The target is a DUF3168 domain-containing protein.

Target sequence: MNTAREPFAHDAVLVLDPDGDENAPGGAITVALCGSWTHEPPCPLAPHHTRVHRHGSEVVLRLLFAADPADEPRVRRLVDDVLARGWGDTPEGSRTTWQLIESGPSPVDFAEQDHAQRLTRS

Starting antibody Fv, numbered sequentially along each chain: VH: QVQLVQSGGEVKKPGASVKVSCKASGYTLKRDIISWVRQAPGQGLEWMGWIIAYNGETKYAQKVQGRVSMTIDTHTSTANMELRSLRSDDTAVYYCAKGILNPETMSLITDLGVWGQGTTVTVSS VL: DVVMTQSPLSLPVTLGQPASISCRSSQSLLHSDGFNYLSWFQQRPGQSPRRLIYKASYQSSGVPDRFSGSGSGTDFTLKISRVEAEDVGVYYCMQSLQPPYTFGGGTKVEIK

The two are predicted to dock like this:
């Protein structure tokens, strides 16, 4: 029974190639968690949403995800591994590369609570 | 890949000052927090303080309060630590280490995740 | 200041065997955000410290799975499931809940 899903947050800071697609890291996360770009909604392991904020070559990525608490370490490991890999492909086959500076767990913010709860019901 | 590269080792006399630099290569210090940690010969790790790149705010350990200054030059992506009025018990390897702040909350994403190679400072008469 | 106490101070191990290091803080490291602000560092001979674990149980990127952290509040444990030759060194816990950040006294791991 998956009714025990809880919301979680994860932050990352990346340096993208100057011409890189700021959405490529989020896409790579989705492939790692859900298996493909085209998956049956919701993602079975961890329904999630990524938000990016770009300053030149630097991208700050915030991931909200919902998961069974027993799966939280696995989800974070998959996210960290794909970000540390340092690349992601678009559906069109073009590749963006980046350097992972840091990533880690963070608390869900008050402003995010409604969105985070919707992810748990997905 | 981000690396922190520190200035070379120094030999100083008691009463002198030392300035140790810590440069981030391939990365501009913006939302980073830089800690300085020292290790006397054969001893454990001692936190000396931190500086926040965003606003220059510092916090110093009481043991070195009044003798230490930490700065960040964002143009060169270099953190500097100056320790004044050196004593023989300031002989140590000095490390810089960095963490990252969340730009929206100013809370730490991580801390002391990347370390410099260390700078040996020897204070002898 | 938060006092961090590690045990044991010296830990001789046999290759391939598990190892466990304890860290106790003089006050709770659990923040109101739900995280324990406790990190584990490894310092190999002649090298800079390397963070293994942060926020008590989260592995740093690139750290082998054989390293795990657990605990909450005032009692924390670092485990190495199968010690390898490269794991020789001194291990430190550190609290970062509040300045001054404070380290444990270290645990020296060496092969018997």
């Amino acid at each position: 029974m998956n009714t025990a899903r809880e919301p979680f947050a994860h932050d990352a800071v990346l340096v993208l190639d100057p011409d890189g697609d700021e959405n490529a890291p989020g896409g790579a996360i989705t492939v790692a968690l859900c298996g493909s770009w085209t998956h049956e909604p919701p993602c079975p392991l961890a329904p999630h949403h990524t938000r990016v904020h770009r300053h030149g070559s630097e991208v700050v990525l915030r991931l909200l995800f919902a998961a069974d608490p027993a799966d939280e370490p696995r989800v974070r490991r998959l996210v960290d591994d794909v970000l540390a890999r340092g690349w992601g492909d678009t559906p069109e086959g073009s590749r963006t590369t980046w350097q992972l500076i840091e990533s880690g767990p963070s608390p869900v913010d008050f402003a995010e609570q409604d969105h985070a709860q919707r992810l748990t019901r997905s | 890949q981000v690396q922190l590269v520190q200035s070379g080792g120094e030999v100083k006399k008691p009463g002198a000052s030392v300035k140790v630099s810590c440069k981030a290569s391939g990365y501009t210090l913006k939302r980073d927090i830089i800690s300085w940690v020292r290790q006397a010969p054969g001893q454990g790790l001692e936190w000396m303080g931190w500086i926040i790149a965003y606003n220059g705010e510092t916090k110093y350990a009481q043991k070195v309060q009044g003798r230490v200054s930490m700065t960040i030059d964002t143009h060169t992506s270099t953190a500097n630590m100056e320790l004044r009025s050196l004593r023989s018990d300031d002989t140590a390897v000095y490390y810089c280490a960095k963490g990252i702040l969340n730009p929206e909350t100013m809370s730490l994403i991580t801390d002391l995740g990347v370390w410099g190679q260390g700078t040996t400072v020897t204070v002898s008469s | 200041d938060v006092v961090m106490t590690q045990s044991p101070l010296s830990l001789p191990v046999t290759l391939g065997q598990p190892a466990s290091i304890s860290c106790r803080s003089s006050q709770s490291l659990l923040h109101s955000d739900g995280f324990n602000y406790l990190s584990w560092f490894q310092q190999r001979p002649g090298q800079s410290p390397r963070r293994l674990i942060y926020k008590a149980s989260y592995q740093s990127s690139g750290v082998p799975d054989r390293f795990s952290g657990s605990g909450s509040g005032t009692d924390f444990t670092l485990k190495i499931s199968r010690v390898e030759a490269e794991d020789v060194g001194v291990y430190y816990c550190m609290q970062s809940l509040q300045p001054p950040y404070t380290f444990g006294g270290g645990t020296k791991v060496e092969i018997k």

All structures and effects described here are computed predictions, not experimental measurements.

## Variant 1: heavy-chain 99 and 107

When heavy-chain G99->A and S107->Y are modeled together, the complex is stabilized, and this becomes the working design. Neither CDR-H3 position had a steady contact before. A99 still has none, but Y107 now rests against the target's P107, and heavy-chain T105 picks up target R62. Aromatic rings pair well with proline, so the tyrosine is a plausible contributor, though the two mutations are not tested separately.

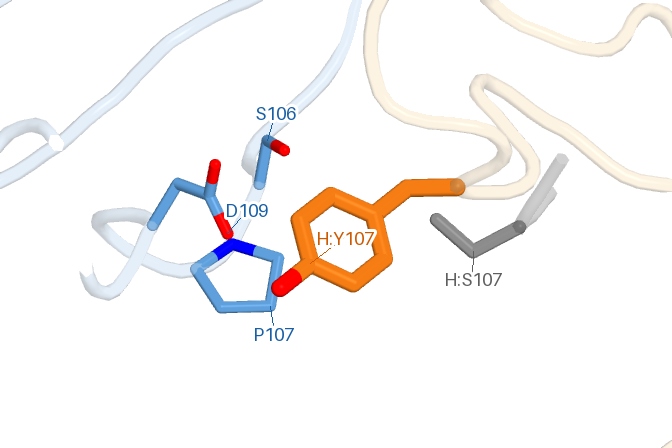
Heavy-chain S107->Y, with the old side chain in gray, the new one in orange, and target S106, P107 and D109 in blue. Throughout, dashed lines are the polar contacts of just the one model drawn; a bond that most other predictions lack is treated as absent in the text.

## Variant 2: heavy-chain 100

The binder with heavy-chain I100->S is a stronger predicted hit than the working design, and the mutation is kept. The isoleucine in CDR-H3 lay against target I101 and E102, whereas serine hydrogen-bonds to E102 through both side chain and backbone. Heavy-chain K98 also takes over the salt bridge to E102 from light-chain R51. That carboxylate probably prefers polar partners to hydrocarbon here.

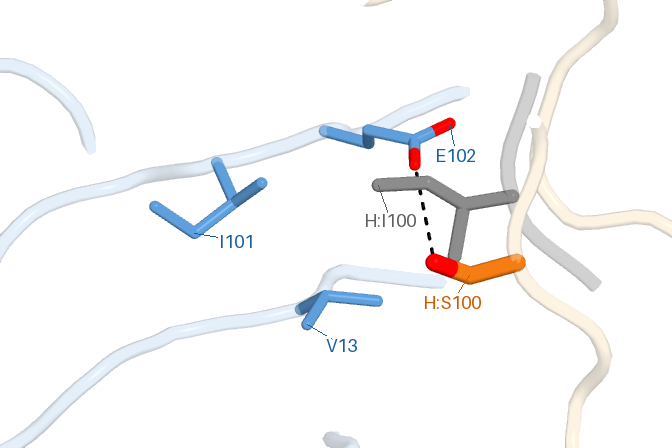
Heavy-chain I100->S beside target V13, I101 and E102.

## Variant 3: heavy-chain 104 and 109

With heavy-chain E104->T and I109->L, affinity is estimated to be far lower than that of the working design. Position 104 trades a salt bridge to target R51 for a hydrogen bond to target H55. Leucine at 109 keeps target D11 and E102 but loses V13 and S103. The pose shifts, and heavy-chain S100 loses its hydrogen bonds. Either CDR-H3 mutation could be responsible, and both are dropped.

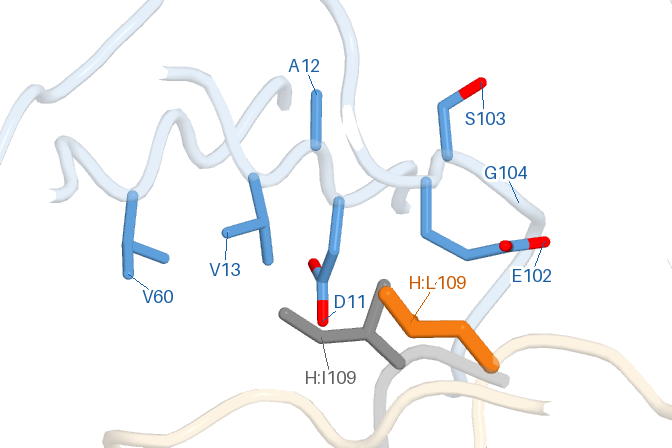
Heavy-chain I109->L among target residues including D11, V13, E102 and S103.

## Variant 4: heavy-chain 107 and light-chain 55

The variant with heavy-chain Y107->F and light-chain K55->R is expected to keep roughly the affinity of the working design, which stays as it is. Phenylalanine gives up a hydrogen bond to target D109 but still covers P107 and D109. In CDR-L2, arginine makes the same hydrogen bond as lysine to the backbone of target P105. This suggests that the tyrosine's ring matters more than its hydroxyl.

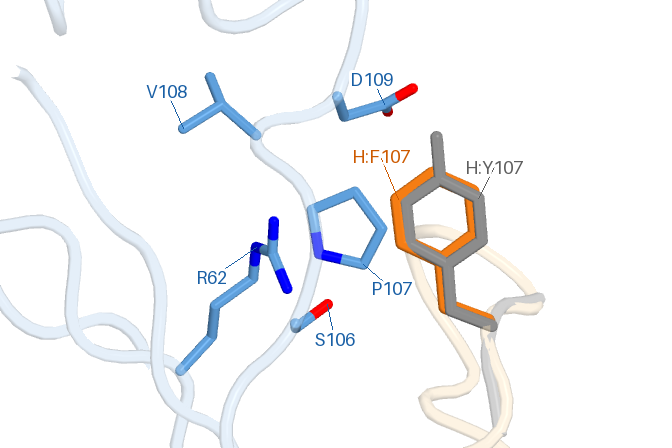
Heavy-chain Y107->F with target R62 and S106 through D109.

## Variant 5: heavy-chain 98 and light-chain 61

All told, the variant with heavy-chain K98->I and light-chain S61->N is predicted to bind about as well as the working design, and it is not adopted. Isoleucine loses the salt bridge to target E102, and heavy-chain S100 loses its hydrogen bonds there, but light-chain R51 pairs with E102 again. In CDR-L2, where serine only grazed the target, asparagine contacts target L100 and hydrogen-bonds to S103. The gains and losses may cancel.

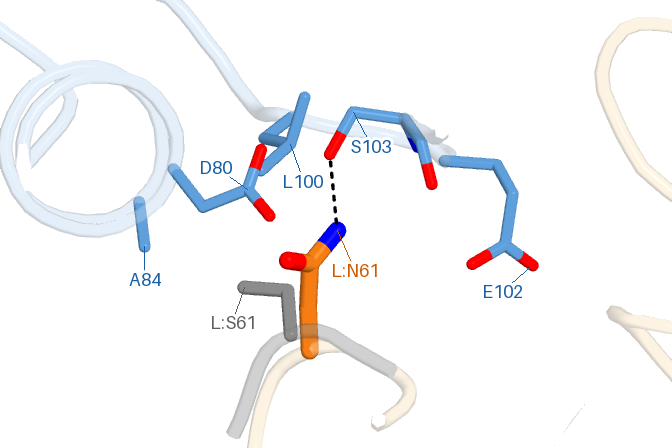
Light-chain S61->N near target D80, A84, L100, E102 and S103.

## Variant 6: heavy-chain 107 and light-chain 35

In terms of predicted binding, heavy-chain Y107->F with light-chain F35->L is a large step backward, and both are discarded. F35, in CDR-L1, had covered target P105, S106 and P107. The variant cannot be placed reliably on the target, so its contacts are unknown. Since Y107->F is tolerated in variant 4, the leucine is the likelier cause.

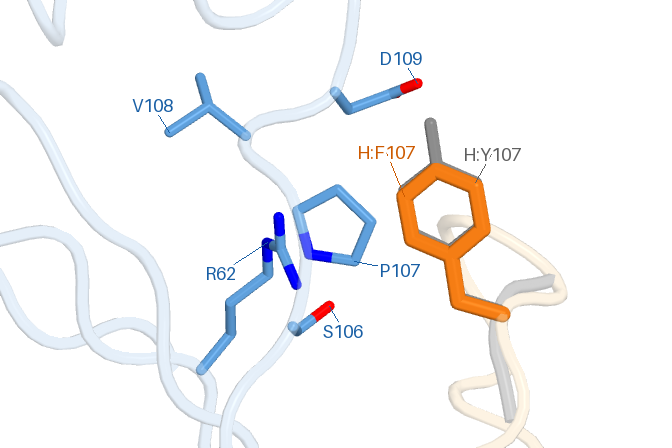
Heavy-chain Y107->F shown with target R62, S106, P107, V108 and D109.

## Variant 7: heavy-chain 30, 103 and 110

Modeling heavy-chain K30->I, P103->L and T110->S gives a more stable complex, and all three join the working design. In CDR-H1, I30 reaches target H55, where lysine had no steady contact, and neighboring heavy-chain T28 and R31 gain contacts with target E58 and V60. In CDR-H3, L103 gives up proline's contacts with target H53 and V60, while S110 keeps threonine's hydrogen bond to target E102 and settles against it. No single mutation can be credited.

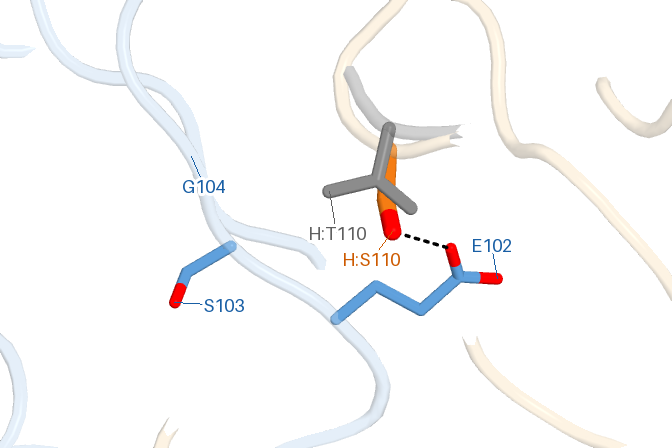
Heavy-chain T110->S next to target E102, S103 and G104.

## Variant 8: light-chain 35

The binder with light-chain F35->L alone is a much weaker predicted hit, so phenylalanine stays. Its ring spanned target P105, S106 and P107, while leucine makes no lasting contact. Hydrophobicity alone seems insufficient on this proline-rich stretch, which probably needs a broad, flat face.

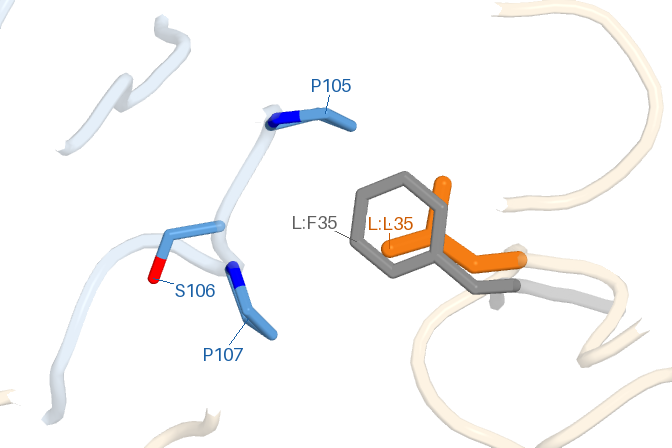
Light-chain F35->L with target P105, S106 and P107.

## Variant 9: heavy-chain 107

The heavy-chain Y107->W variant's affinity is estimated to be lower than that of the working design, and tyrosine is retained. Tryptophan still meets target P107 but loses D109, which both tyrosine and phenylalanine reach. The larger ring system may fit this spot less well.

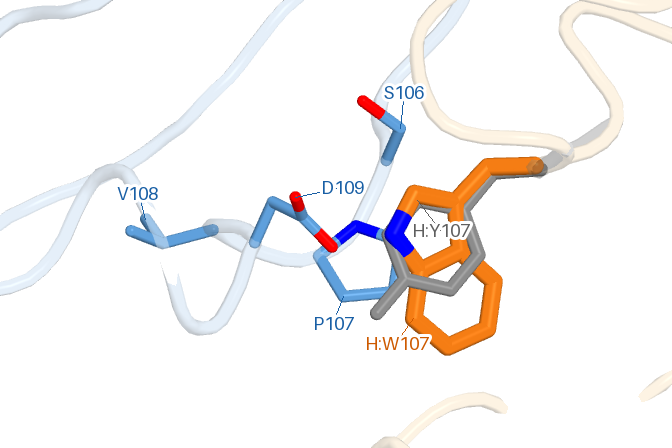
Heavy-chain Y107->W alongside target S106 through D109.

## Variant 10: heavy-chain 110

The heavy-chain S110->I variant is expected to lose a great deal of affinity and is set aside. Serine hydrogen-bonded to target E102, as threonine did before it. With isoleucine, no dependable binding arrangement emerges. A likely reason is that it removes the hydroxyl and pushes nonpolar bulk against a charged group.

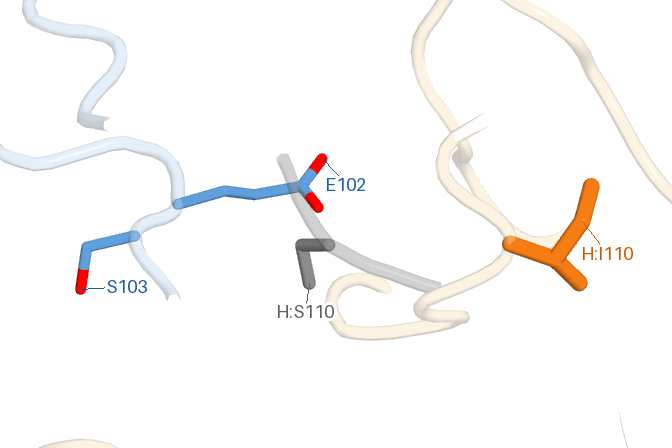
Heavy-chain S110->I laid onto the earlier design's pose, with target E102 and S103.

## Variant 11: heavy-chain 105

Overall, the heavy-chain T105->Q variant is predicted to bind far more weakly, and it is dropped. Both side chains lean on target R62, so the local contact does not explain this. Elsewhere, heavy-chain E104 loses its salt bridge to target R51, and heavy-chain T28 and I30 lose contacts with target E58 and H55. The longer side chain may disturb how the loops sit.

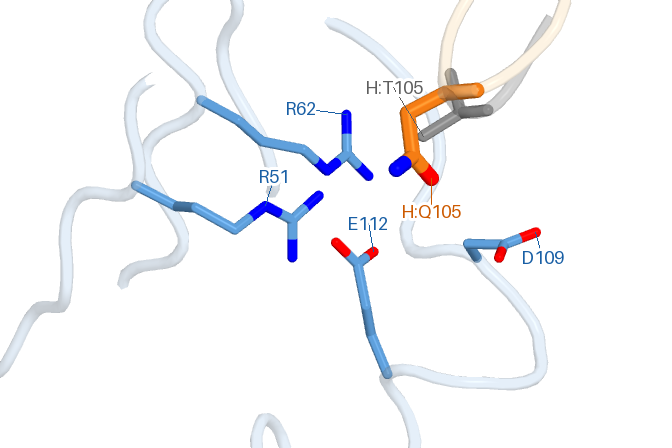
Heavy-chain T105->Q near target R51, R62, D109 and E112.

## Variant 12: heavy-chain 109

For computed binding, heavy-chain I109->T is a major setback, so isoleucine remains. It fitted against target D11, V13 and S103, whereas the smaller, more polar threonine only skims the surface and no longer reaches V13. Leucine also loses V13 in variant 3, which suggests that shape matters here as well as hydrophobicity.

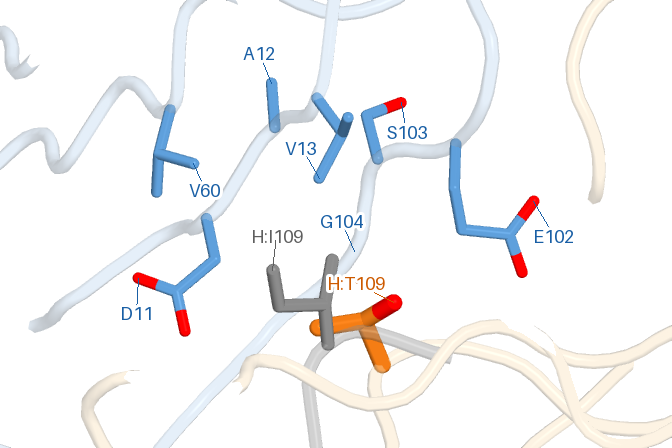
Heavy-chain I109->T among target residues including D11, V13, S103 and G104.

## Variant 13: light-chain 35

When light-chain F35->I is modeled, the complex is strongly destabilized, and the mutation is rejected. Isoleucine holds on to target P107 but loses P105 and S106. Both aliphatic replacements fare badly, supporting the idea that this surface wants an aromatic ring.

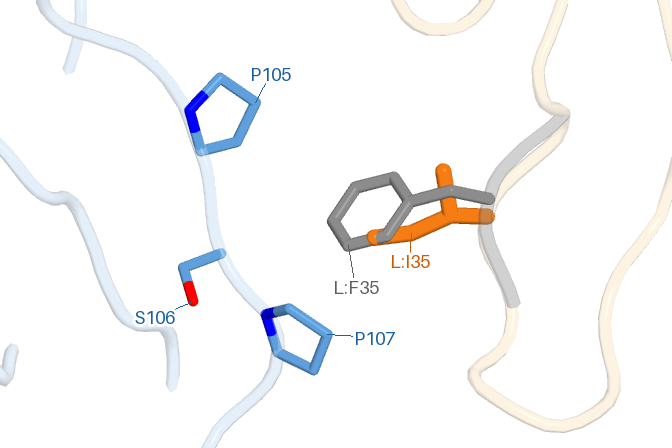
Light-chain F35->I beside target P105, S106 and P107.

## Variant 14: heavy-chain 113

The binder with heavy-chain G113->I is a weaker predicted hit than the working design and is not kept. Glycine, late in CDR-H3, hardly reached target E102. Isoleucine makes real contact with it, but heavy-chain V114 loses E102 and heavy-chain I109 loses target S103. The added bulk may displace its neighbors, or the loop may need glycine's flexibility.

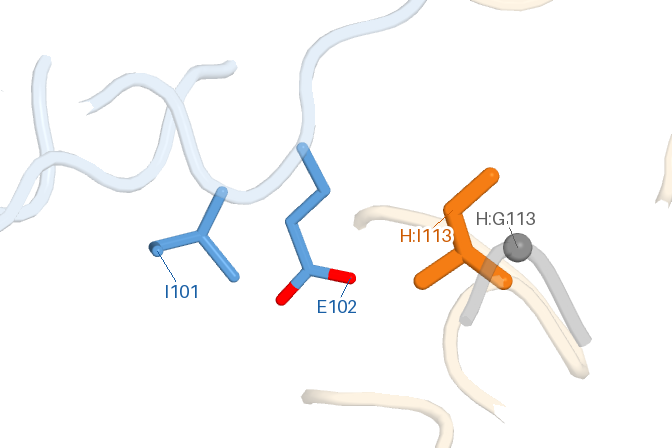
Heavy-chain G113->I with target I101 and E102.

## Variant 15: heavy-chain 114

The heavy-chain V114->K variant's affinity is estimated to be higher, and it becomes the working design. At the end of CDR-H3, valine touched target E102, while lysine lies along target I101. Light-chain Q59 and D65 lose their polar links to target R77, so the contacts do not readily explain the gain. Positive charge near E102 might help, although no new salt bridge appears.

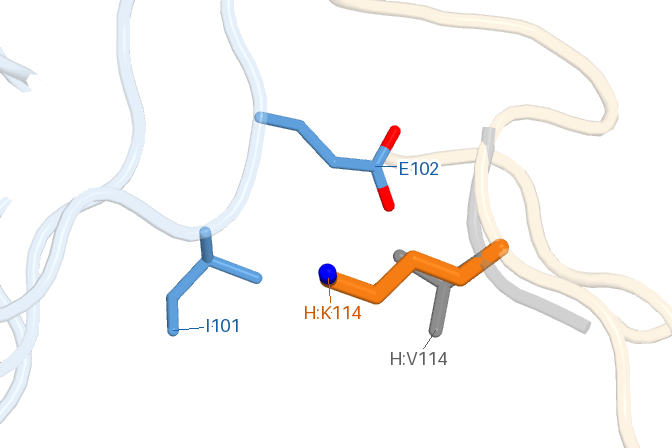
Heavy-chain V114->K next to target I101 and E102.

## Variant 16: light-chain 33

The light-chain D33->F variant is expected to lose affinity sharply, so aspartate stays. Both side chains contact target P107 from CDR-L1, and a close approach of like charges between heavy-chain D32 and target E102 even disappears. The contacts leave this loss unexplained, but it shows that another ring near a proline does not automatically help.

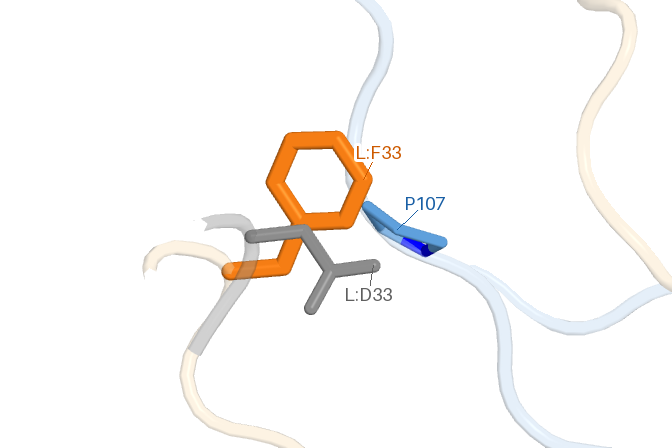
Light-chain D33->F beside target P107.

## Variant 17: light-chain 54

All told, the light-chain Y54->E variant is predicted to bind much more weakly and is discarded. This framework tyrosine sat against target P105, and with glutamate the antibody finds no trustworthy placement. Replacing a ring with a carboxylate probably removes useful nonpolar contact and adds negative charge to a site that already has acidic residues.

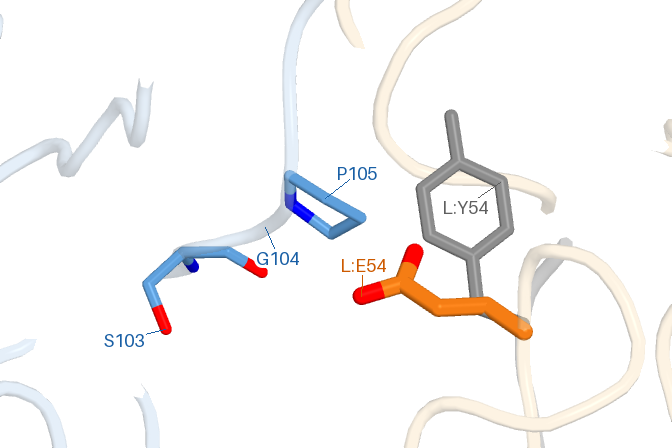
Light-chain Y54->E laid onto the earlier design's pose, with target S103, G104 and P105.

## The resulting design

The best design is variant 15, which is predicted to bind far better than the start and has a confidently modeled interface. It carries heavy-chain K30->I, G99->A, I100->S, P103->L, S107->Y, T110->S and V114->K, with the light chain unchanged.

Final sequence: VH: QVQLVQSGGEVKKPGASVKVSCKASGYTLIRDIISWVRQAPGQGLEWMGWIIAYNGETKYAQKVQGRVSMTIDTHTSTANMELRSLRSDDTAVYYCAKASLNLETMYLISDLGKWGQGTTVTVSS VL: DVVMTQSPLSLPVTLGQPASISCRSSQSLLHSDGFNYLSWFQQRPGQSPRRLIYKASYQSSGVPDRFSGSGSGTDFTLKISRVEAEDVGVYYCMQSLQPPYTFGGGTKVEIK

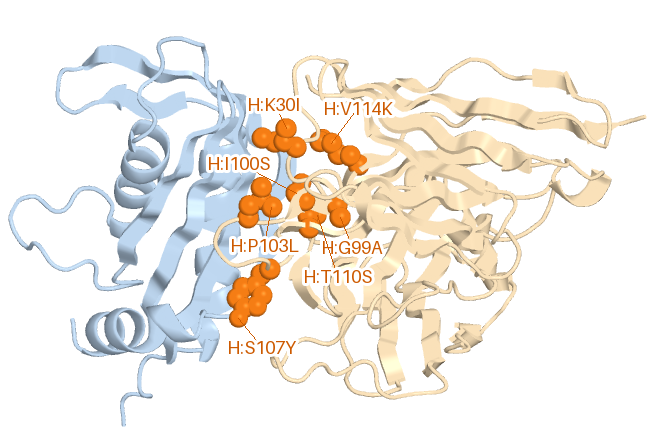
The whole final complex, with the target in pale blue, the binder in pale orange, and side chains that differ from the start as orange spheres.

The predictions favor aromatic rings over the target's P105 to P107 stretch: light-chain F35 and Y54, and tyrosine or probably phenylalanine at heavy-chain 107. Around target E102 they favor small hydrogen-bond donors at heavy-chain 100 and 110, with a positive partner nearby, here heavy-chain K98. Lysine is preferred to valine at heavy-chain 114, beside target I101.

They also favor keeping heavy-chain I109 against target D11, V13 and S103, and the compact heavy-chain T105 against target R62. The salt bridge from heavy-chain E104 to target R51 and the CDR-H1 contacts with target H55 and E58 look worth preserving, though neither is tested in isolation.

On the light chain, the predictions argue against aliphatic replacements at 35, phenylalanine at 33 and glutamate at 54. On the heavy chain, they argue against isoleucine at 100, 110 or 113 near target E102, and against glutamine at 105, tryptophan at 107 and threonine at 109.